User: The target is a bacterial Roadblock/LAMTOR2 domain-containing protein: MNLNAVLKEMVDDIDDGLAGIIISRDGIAVQNYIKSERFSDTESFAVEYSMIVDCIKKSSDSLNIGSIDEVVISASNFTTLIRLINQDYFILLVIGSDALAGRAKFILKNTADRIAKEF

The starting design is a 79-residue minibinder: MEITFEISSDNFDLRIVIRRKDDRLEVEVEVDNKDGEYETFELATKDGSAVERLPKSLRKVPDFVRAFIERVLKIFIFH

The two are predicted to dock like this:
């Protein structure tokens, strides 16, 4: 599977899609497709978002409330969607604040499911 | 500043809206526990240290969901 091509397809299928990054739980960017140069510092994003995912996962495990599927963080300038692939990897999808989050969630879920079949 | 967290899990969907106004945080929380119950409430704190007590409307939510909300708020409000 060509992960760069899969991420490109995902981001390009979203109006105002800005970036897609596959990140390991230990904070390493495995593959990316960056449409907007604003998000070219993938290593910084990988570290920061892996810390957030780790905190949420540990909280969920500690409270024994089930698995976390998806986290969405909407800010004034852009929205970041996070979807777990498995225990070791997640996908980060960045879209513009005017983009349709519902469509982005749907495309992200399908992309994550495709990638998970190859792990 | 306005940040919205949406967290989806097997047992509930959670939406948290955080707005900073001057020196305080306004926090809006919606919980759908997927058993058909749906709760909303608003908080206002001056800083992260004031989020130790949730409003009474949250007391109808199962204890483990309430504890999870408090942990998430501590992670993202205090830092």
């Amino acid at each position: 599977m060509n992960l760069n091509a899969v991420l490109k397809e995902m981001v390009d299928d979203i109006d105002d899609g800005l970036a897609g990054i596959i990140i390991s739980r230990d904070g390493i960017a495995v593959q990316n497709y960056i449409k907007s140069e604003r998000f070219s510092d993938t290593e910084s994003f990988a570290v920061e978002y892996s810390m957030i995912v780790d905190c949420i996962k540990k909280s969920s495990d500690s409270l024994n409330i089930g698995s976390i599927d998806e986290v969405v963080i909407s800010a004034s300038n852009f929205t970041t969607l996070i979807r777990l692939i498995n225990q070791d990897y997640f996908i980060l999808l960045v879209i513009g604040s005017d983009a349709l989050a519902g469509r982005a969630k749907f495309i992200l879920k399908n992309t994550a499911d495709r990638i998970a079949k190859e792990f | 500043m306005e940040i919205t967290f949406e967290i989806s899990s097997d047992n509930f969907d959670l939406r948290i809206v955080i707005r900073r106004k001057d020196d305080r945080l306004e926090v809006e929380v919606e919980v759908d526990n997927k058993d058909g119950e749906y709760e909303t409430f608003e908080l206002a704190t001056k800083d992260g240290s004031a989020v130790e007590r949730l409003p009474k409307s949250l007391r109808k939510v199962p204890d483990f969901v309430r504890a999870f909300i408090e942990r998430v708020l501590k992670i993202f409000i205090f830092h």

Where do they meet?

Advisor: The binder's first strand pairs through backbone hydrogen bonds with the target strand spanning D69 to S74. The following turn meets the target loop around I65, and the binder's helix covers a largely hydrophobic helical face bearing target I52, C55, I56 and L63. All structures and binding effects here, however plausible, are computed rather than measured.

User: What do T4->I and F64->L do?

Advisor: Binder T4 pairs with target S74, and helix residue F64 rests on target I65. The predicted effect is neutral, so the starting design remains the parent sequence. I4 keeps the pairing, as expected for a backbone bond. L64 meets target L63 instead, while the helix loses contacts with target S59 and S62.

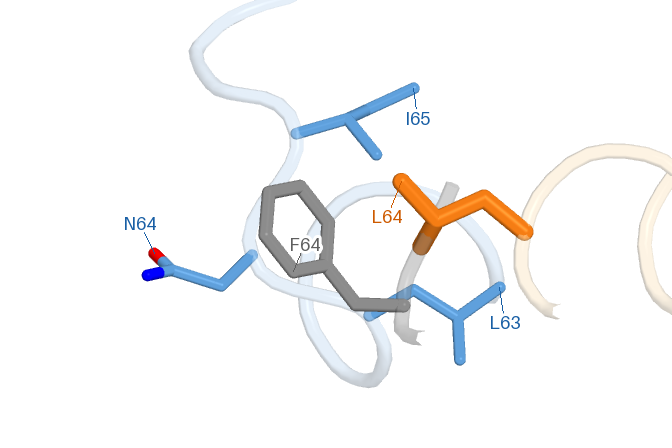
F64->L near target L63, N64 and I65, with the old side chain gray, the new one orange and target residues blue. Dashes in these pictures mark polar contacts in a single prediction; a bond that most other predictions lack is treated as absent in the text.

User: And F5->L, I7->L and S8->D, along the first strand?

Advisor: F5 contacts target I73, I7 contacts target I68 and V71, and S8 pairs with target D69 and E70. This mutant scores about level and is set aside. L7 retains target I68, but L5 and D8 only graze the surface. The contacts don't explain why this costs so little.

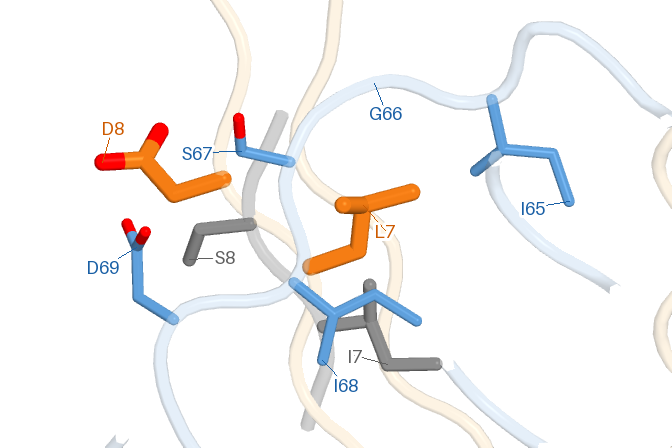
I7->L and S8->D beside target I65 through D69.

User: What about I7->E with R71->Y?

Advisor: I7 lies against target I68 and V71; helix residue R71 touches target S59 and L63 and hydrogen-bonds to S62. The mutant scores below the parent sequence. No reliable pose emerges, but charge at hydrophobic position 7 is a plausible cause.

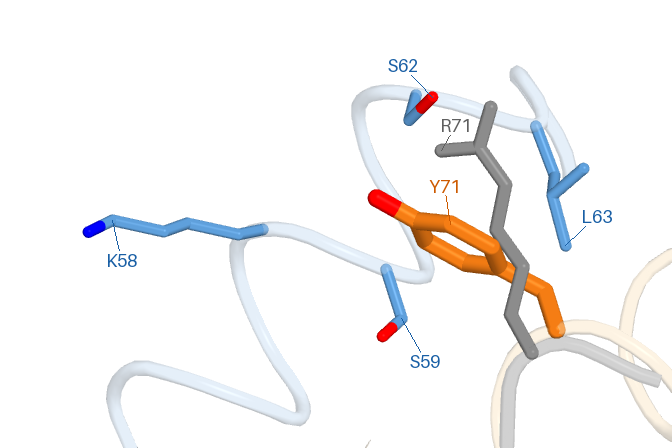
R71->Y with target K58, S59, S62 and L63.

User: I7->L with F68->G?

Advisor: Alongside I7's strand contacts, this alters binder F68, which covers target S59, S60, L63 and I65. The predicted effect is negative, and the binder's placement is uncertain. Glycine probably removes useful packing and loosens the helix.

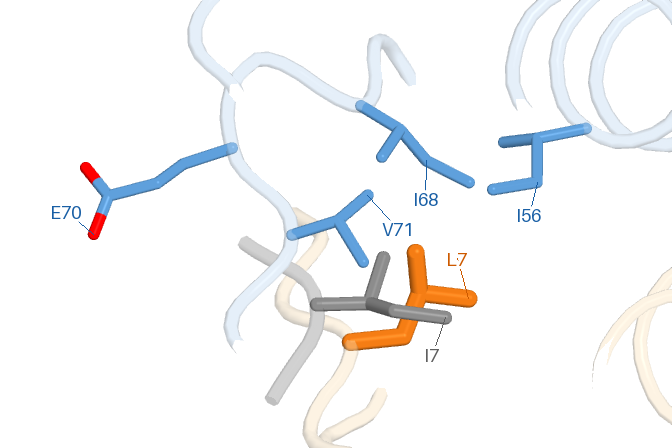
I7->L with target I56, I68, E70 and V71.

User: How do M1->H, F5->L and F68->L fare?

Advisor: M1 has no stable contact, F5 touches target I73, and F68 lies near target L63. The mutant is superior by the score and becomes the parent sequence. H1 brushes target S76, L5 keeps target I73, and the binder shifts, bringing L68 onto target I52, C55 and I56. Leucine may fit that aliphatic patch well, though no substitution is isolated.

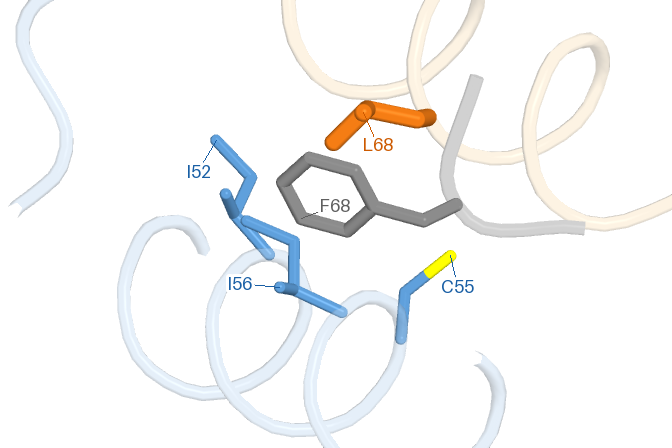
F68->L with target I52, C55 and I56, the old binder overlaid on the new pose.

User: What happens with I3->K and F76->M?

Advisor: Strand residue I3 skims target I73 to A75, while helix residue F76 nestles against target I73, A75 and F78. This mutant is inferior by the score. K3 stays peripheral, M76 finds no lasting partner, and hydrogen bonds to the target loop disappear. The ring may anchor that end of the helix.

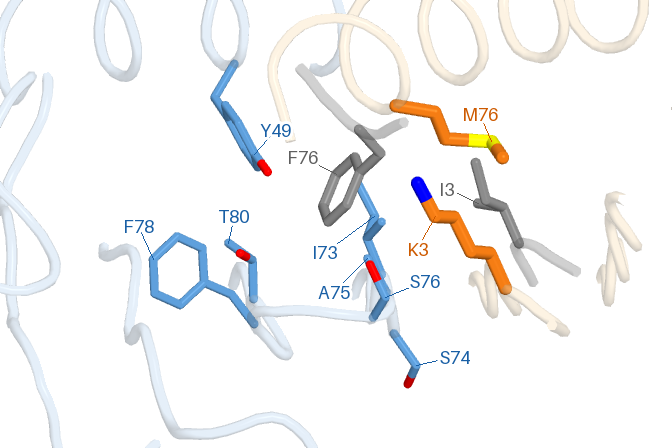
F76->M and I3->K near target Y49, I73, A75 and F78.

User: And S9->I with F12->E?

Advisor: S9 hydrogen-bonds to the target I65 backbone and touches target I68; F12, on the second strand, leans on target I65. The predicted effect is negative. I9 contacts target I65 and G66, E12 disengages, and binder N11 loses its loop hydrogen bonds. Added bulk and lost hydrophobic cover could both contribute.

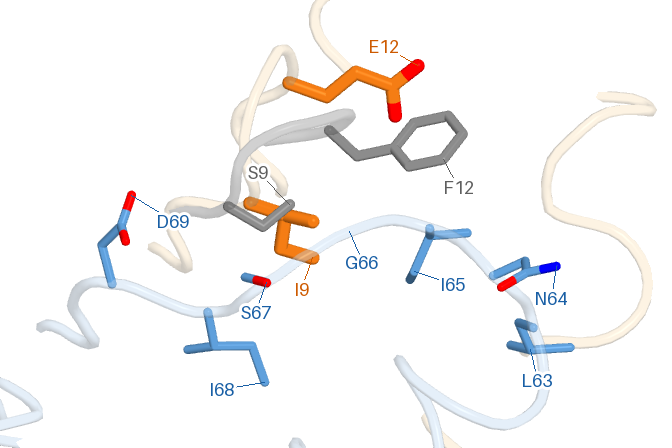
S9->I and F12->E beside target L63 through D69.

User: E6->V and I7->Y?

Advisor: E6 pairs with target V72 and forms a salt bridge with target K105. I7 sits among target I56, I68 and V71. The mutant scores far below the parent sequence, without a dependable pose. Tyrosine may overfill the pocket, and valine cannot form the bridge.

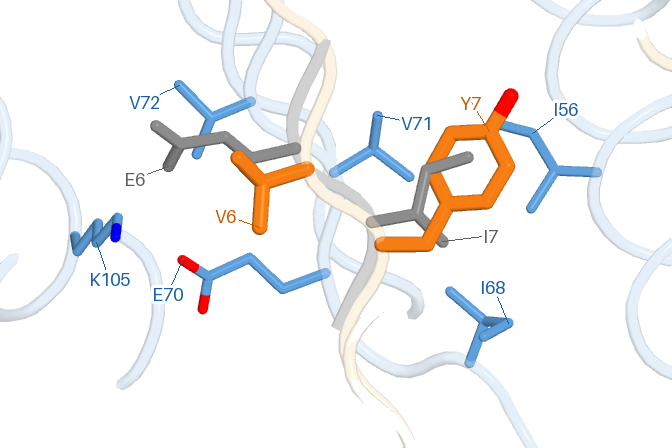
I7->Y and E6->V with target I56, I68, V71, V72 and K105.

User: What of I3->K, S9->D and L68->E?

Advisor: I3 is marginal, S9 bonds to the target loop, and L68 covers target I52, C55 and I56. The predicted effect is strongly negative. The arrangement is unresolved, but pulling carboxylates out of water onto nonpolar surfaces is likely costly.

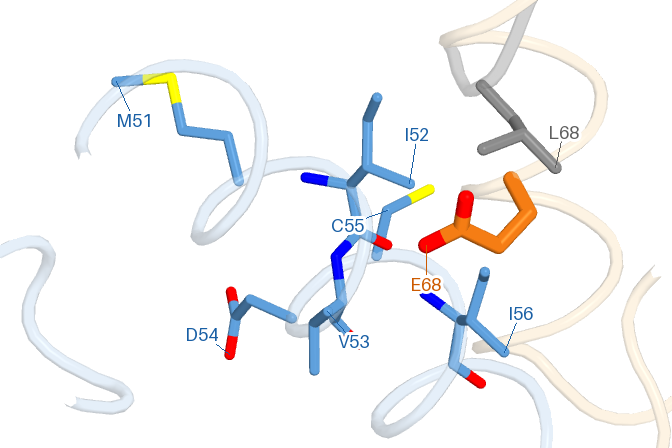
L68->E with target M51 through I56.

User: How about S9->R with N11->S?

Advisor: Both original residues hydrogen-bond to target I65, and N11, in the turn, also bonds to the target N64 backbone. The mutant is far inferior by the score and cannot be placed confidently. Arginine may crowd the loop, while serine may lack asparagine's reach.

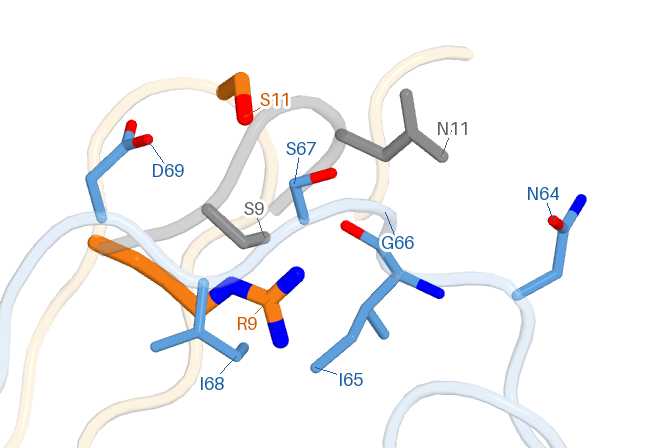
S9->R and N11->S beside target N64 through D69.

User: S8->D with I75->N?

Advisor: S8 pairs with target D69 and E70, and helix residue I75 touches target E48, Y49 and F78. This scores below the parent sequence. D8 keeps the pairing but brings like charge near target E70, and N75 retains only target E48. Lost hydrophobic packing is a likely factor, possibly with repulsion.

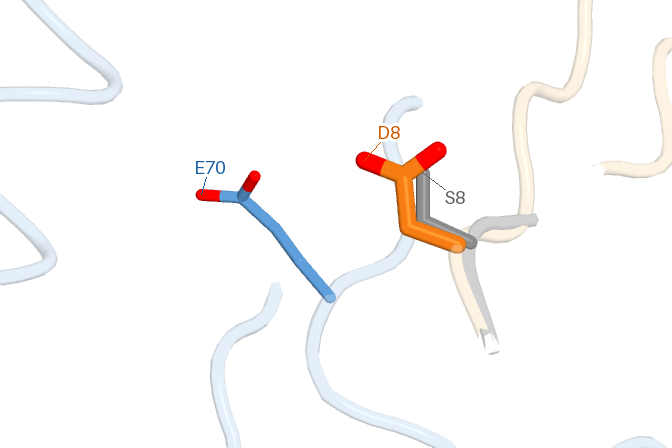
S8->D beside target E70.

User: What do R71->T and I75->V give?

Advisor: R71 now rests on target M51 and I52, and I75 on target E48, Y49 and F78. The predicted effect is negative. T71 keeps its partners, but V75 misses target F78, binder V72 leaves target I73, and the salt bridge to target K105 goes. Shorter side chains may fill this face less well.

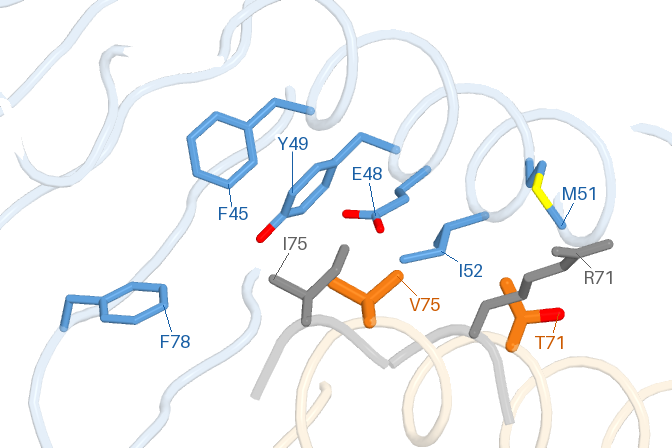
I75->V and R71->T with target E48, Y49, M51, I52 and F78.

User: And S9->R, L68->I and F76->L?

Advisor: S9 meets the target loop, L68 the target helix, and F76 target I73, A75 and F78. The mutant scores far below the parent sequence, leaving no trustworthy pose. Arginine may again crowd the loop, though reshaping the helix's hydrophobic face could also matter.

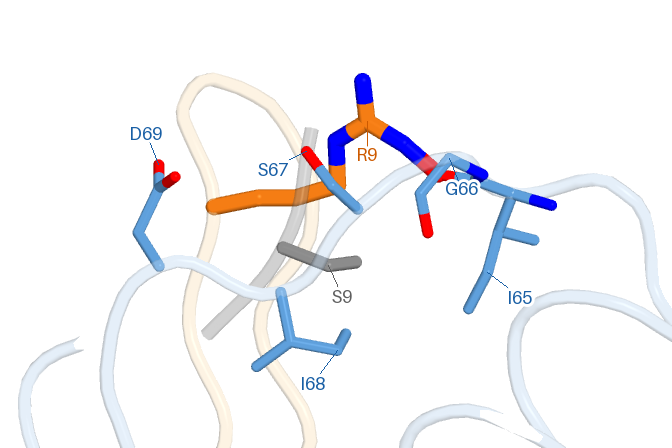
S9->R beside target I65 through D69.

User: What about S8->D with S9->A?

Advisor: S8 pairs with target D69 and E70; S9 bonds to target I65 and touches target I68. The predicted effect is strongly positive, making this the parent sequence. D8 preserves the pairing, and A9 settles against target I65 without the hydrogen bond. A small nonpolar group may suit the loop, but the contacts hardly explain so large a gain, and D8 may share the credit.

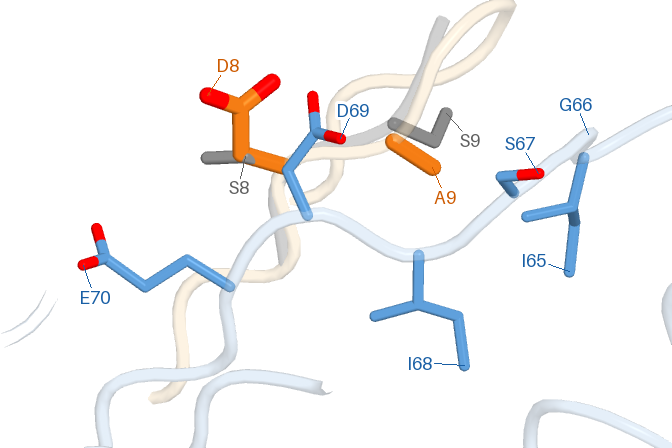
S9->A and S8->D beside target I65 through E70.

User: I7->L, D8->E and R71->H?

Advisor: I7 contacts target I56 and V71, D8 pairs with target D69 and E70, and R71 touches target M51. This mutant is far inferior by the score. Those contacts survive and H71 adds target I52, but E8 approaches target E70 and the bridge to target K105 is lost. Repulsion and the loss of arginine's charge may contribute, though the size of the drop is unexplained.

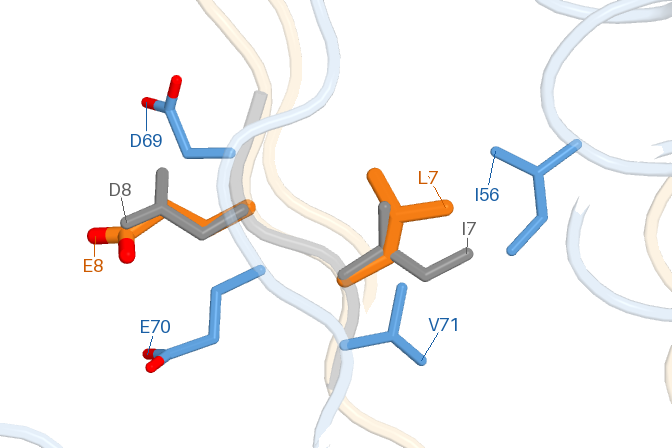
D8->E and I7->L with target I56, D69, E70 and V71.

User: And I7->L with F64->L?

Advisor: I7 touches target I56 and V71, and F64 covers target C55, I56, S59 and L63. The mutant scores above the parent sequence and replaces it. L7 contacts target I56 and I68, L64 keeps target C55, S59 and L63, and binder N11 regains its bond to target N64. The salt bridge goes here too, so it seems dispensable. Both substitutions appear in earlier mutants without a gain, suggesting that their fit depends on their neighbors.

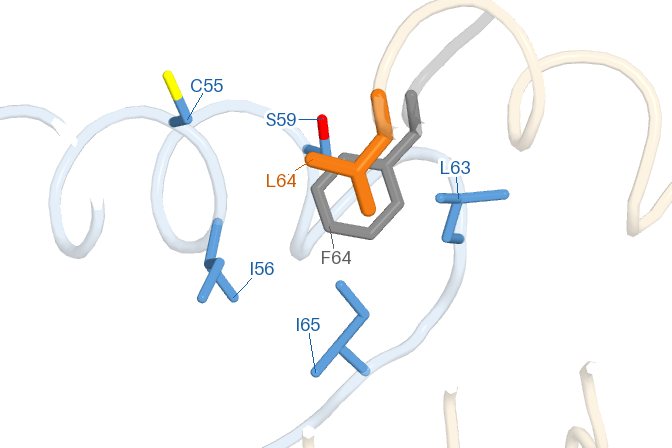
F64->L with target C55, I56, S59, L63 and I65.

User: Which design is best overall?

Advisor: The one carrying M1->H, F5->L, I7->L, S8->D, S9->A, F64->L and F68->L, which scores far above the start and has a confidently predicted interface: HEITLELDADNFDLRIVIRRKDDRLEVEVEVDNKDGEYETFELATKDGSAVERLPKSLRKVPDLVRALIERVLKIFIFH

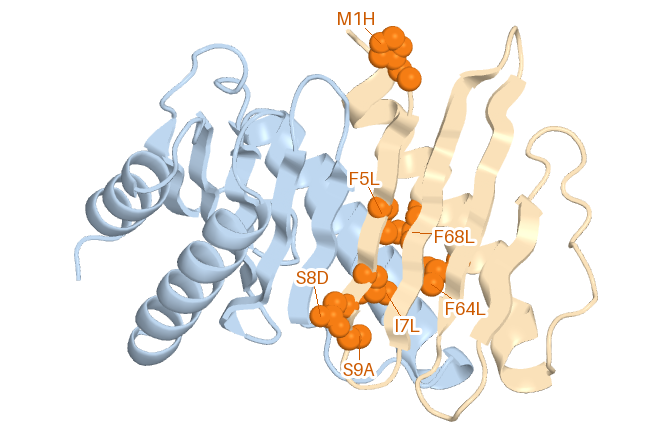
The final complex, with the target pale blue, the binder pale orange and side chains that differ from the start as orange spheres.

User: What does this target want from a binder?

Advisor: The predictions favor a strand paired along target D69 to S74, with aliphatic side chains at binder positions 5 and 7 facing target I56, I68, V71 and I73. Near target I65, they favor a small A9 alongside D8, with N11 supplying hydrogen bonds and F12 hydrophobic cover.

On the binder's helix, they favor leucines at 64 and 68 against target C55, I56 and L63, R71 across target M51 and I52, I75 against target Y49, and aromatic F76 beside target I73 and F78.

They disfavor charge or a large ring at binder position 7, glutamate at 8, bulk or charge at 9, glycine or charge at 68, and trimming the hydrophobic side chains at 12, 75 and 76 or making them polar. Every mutant combines substitutions, so each of these preferences is an inference.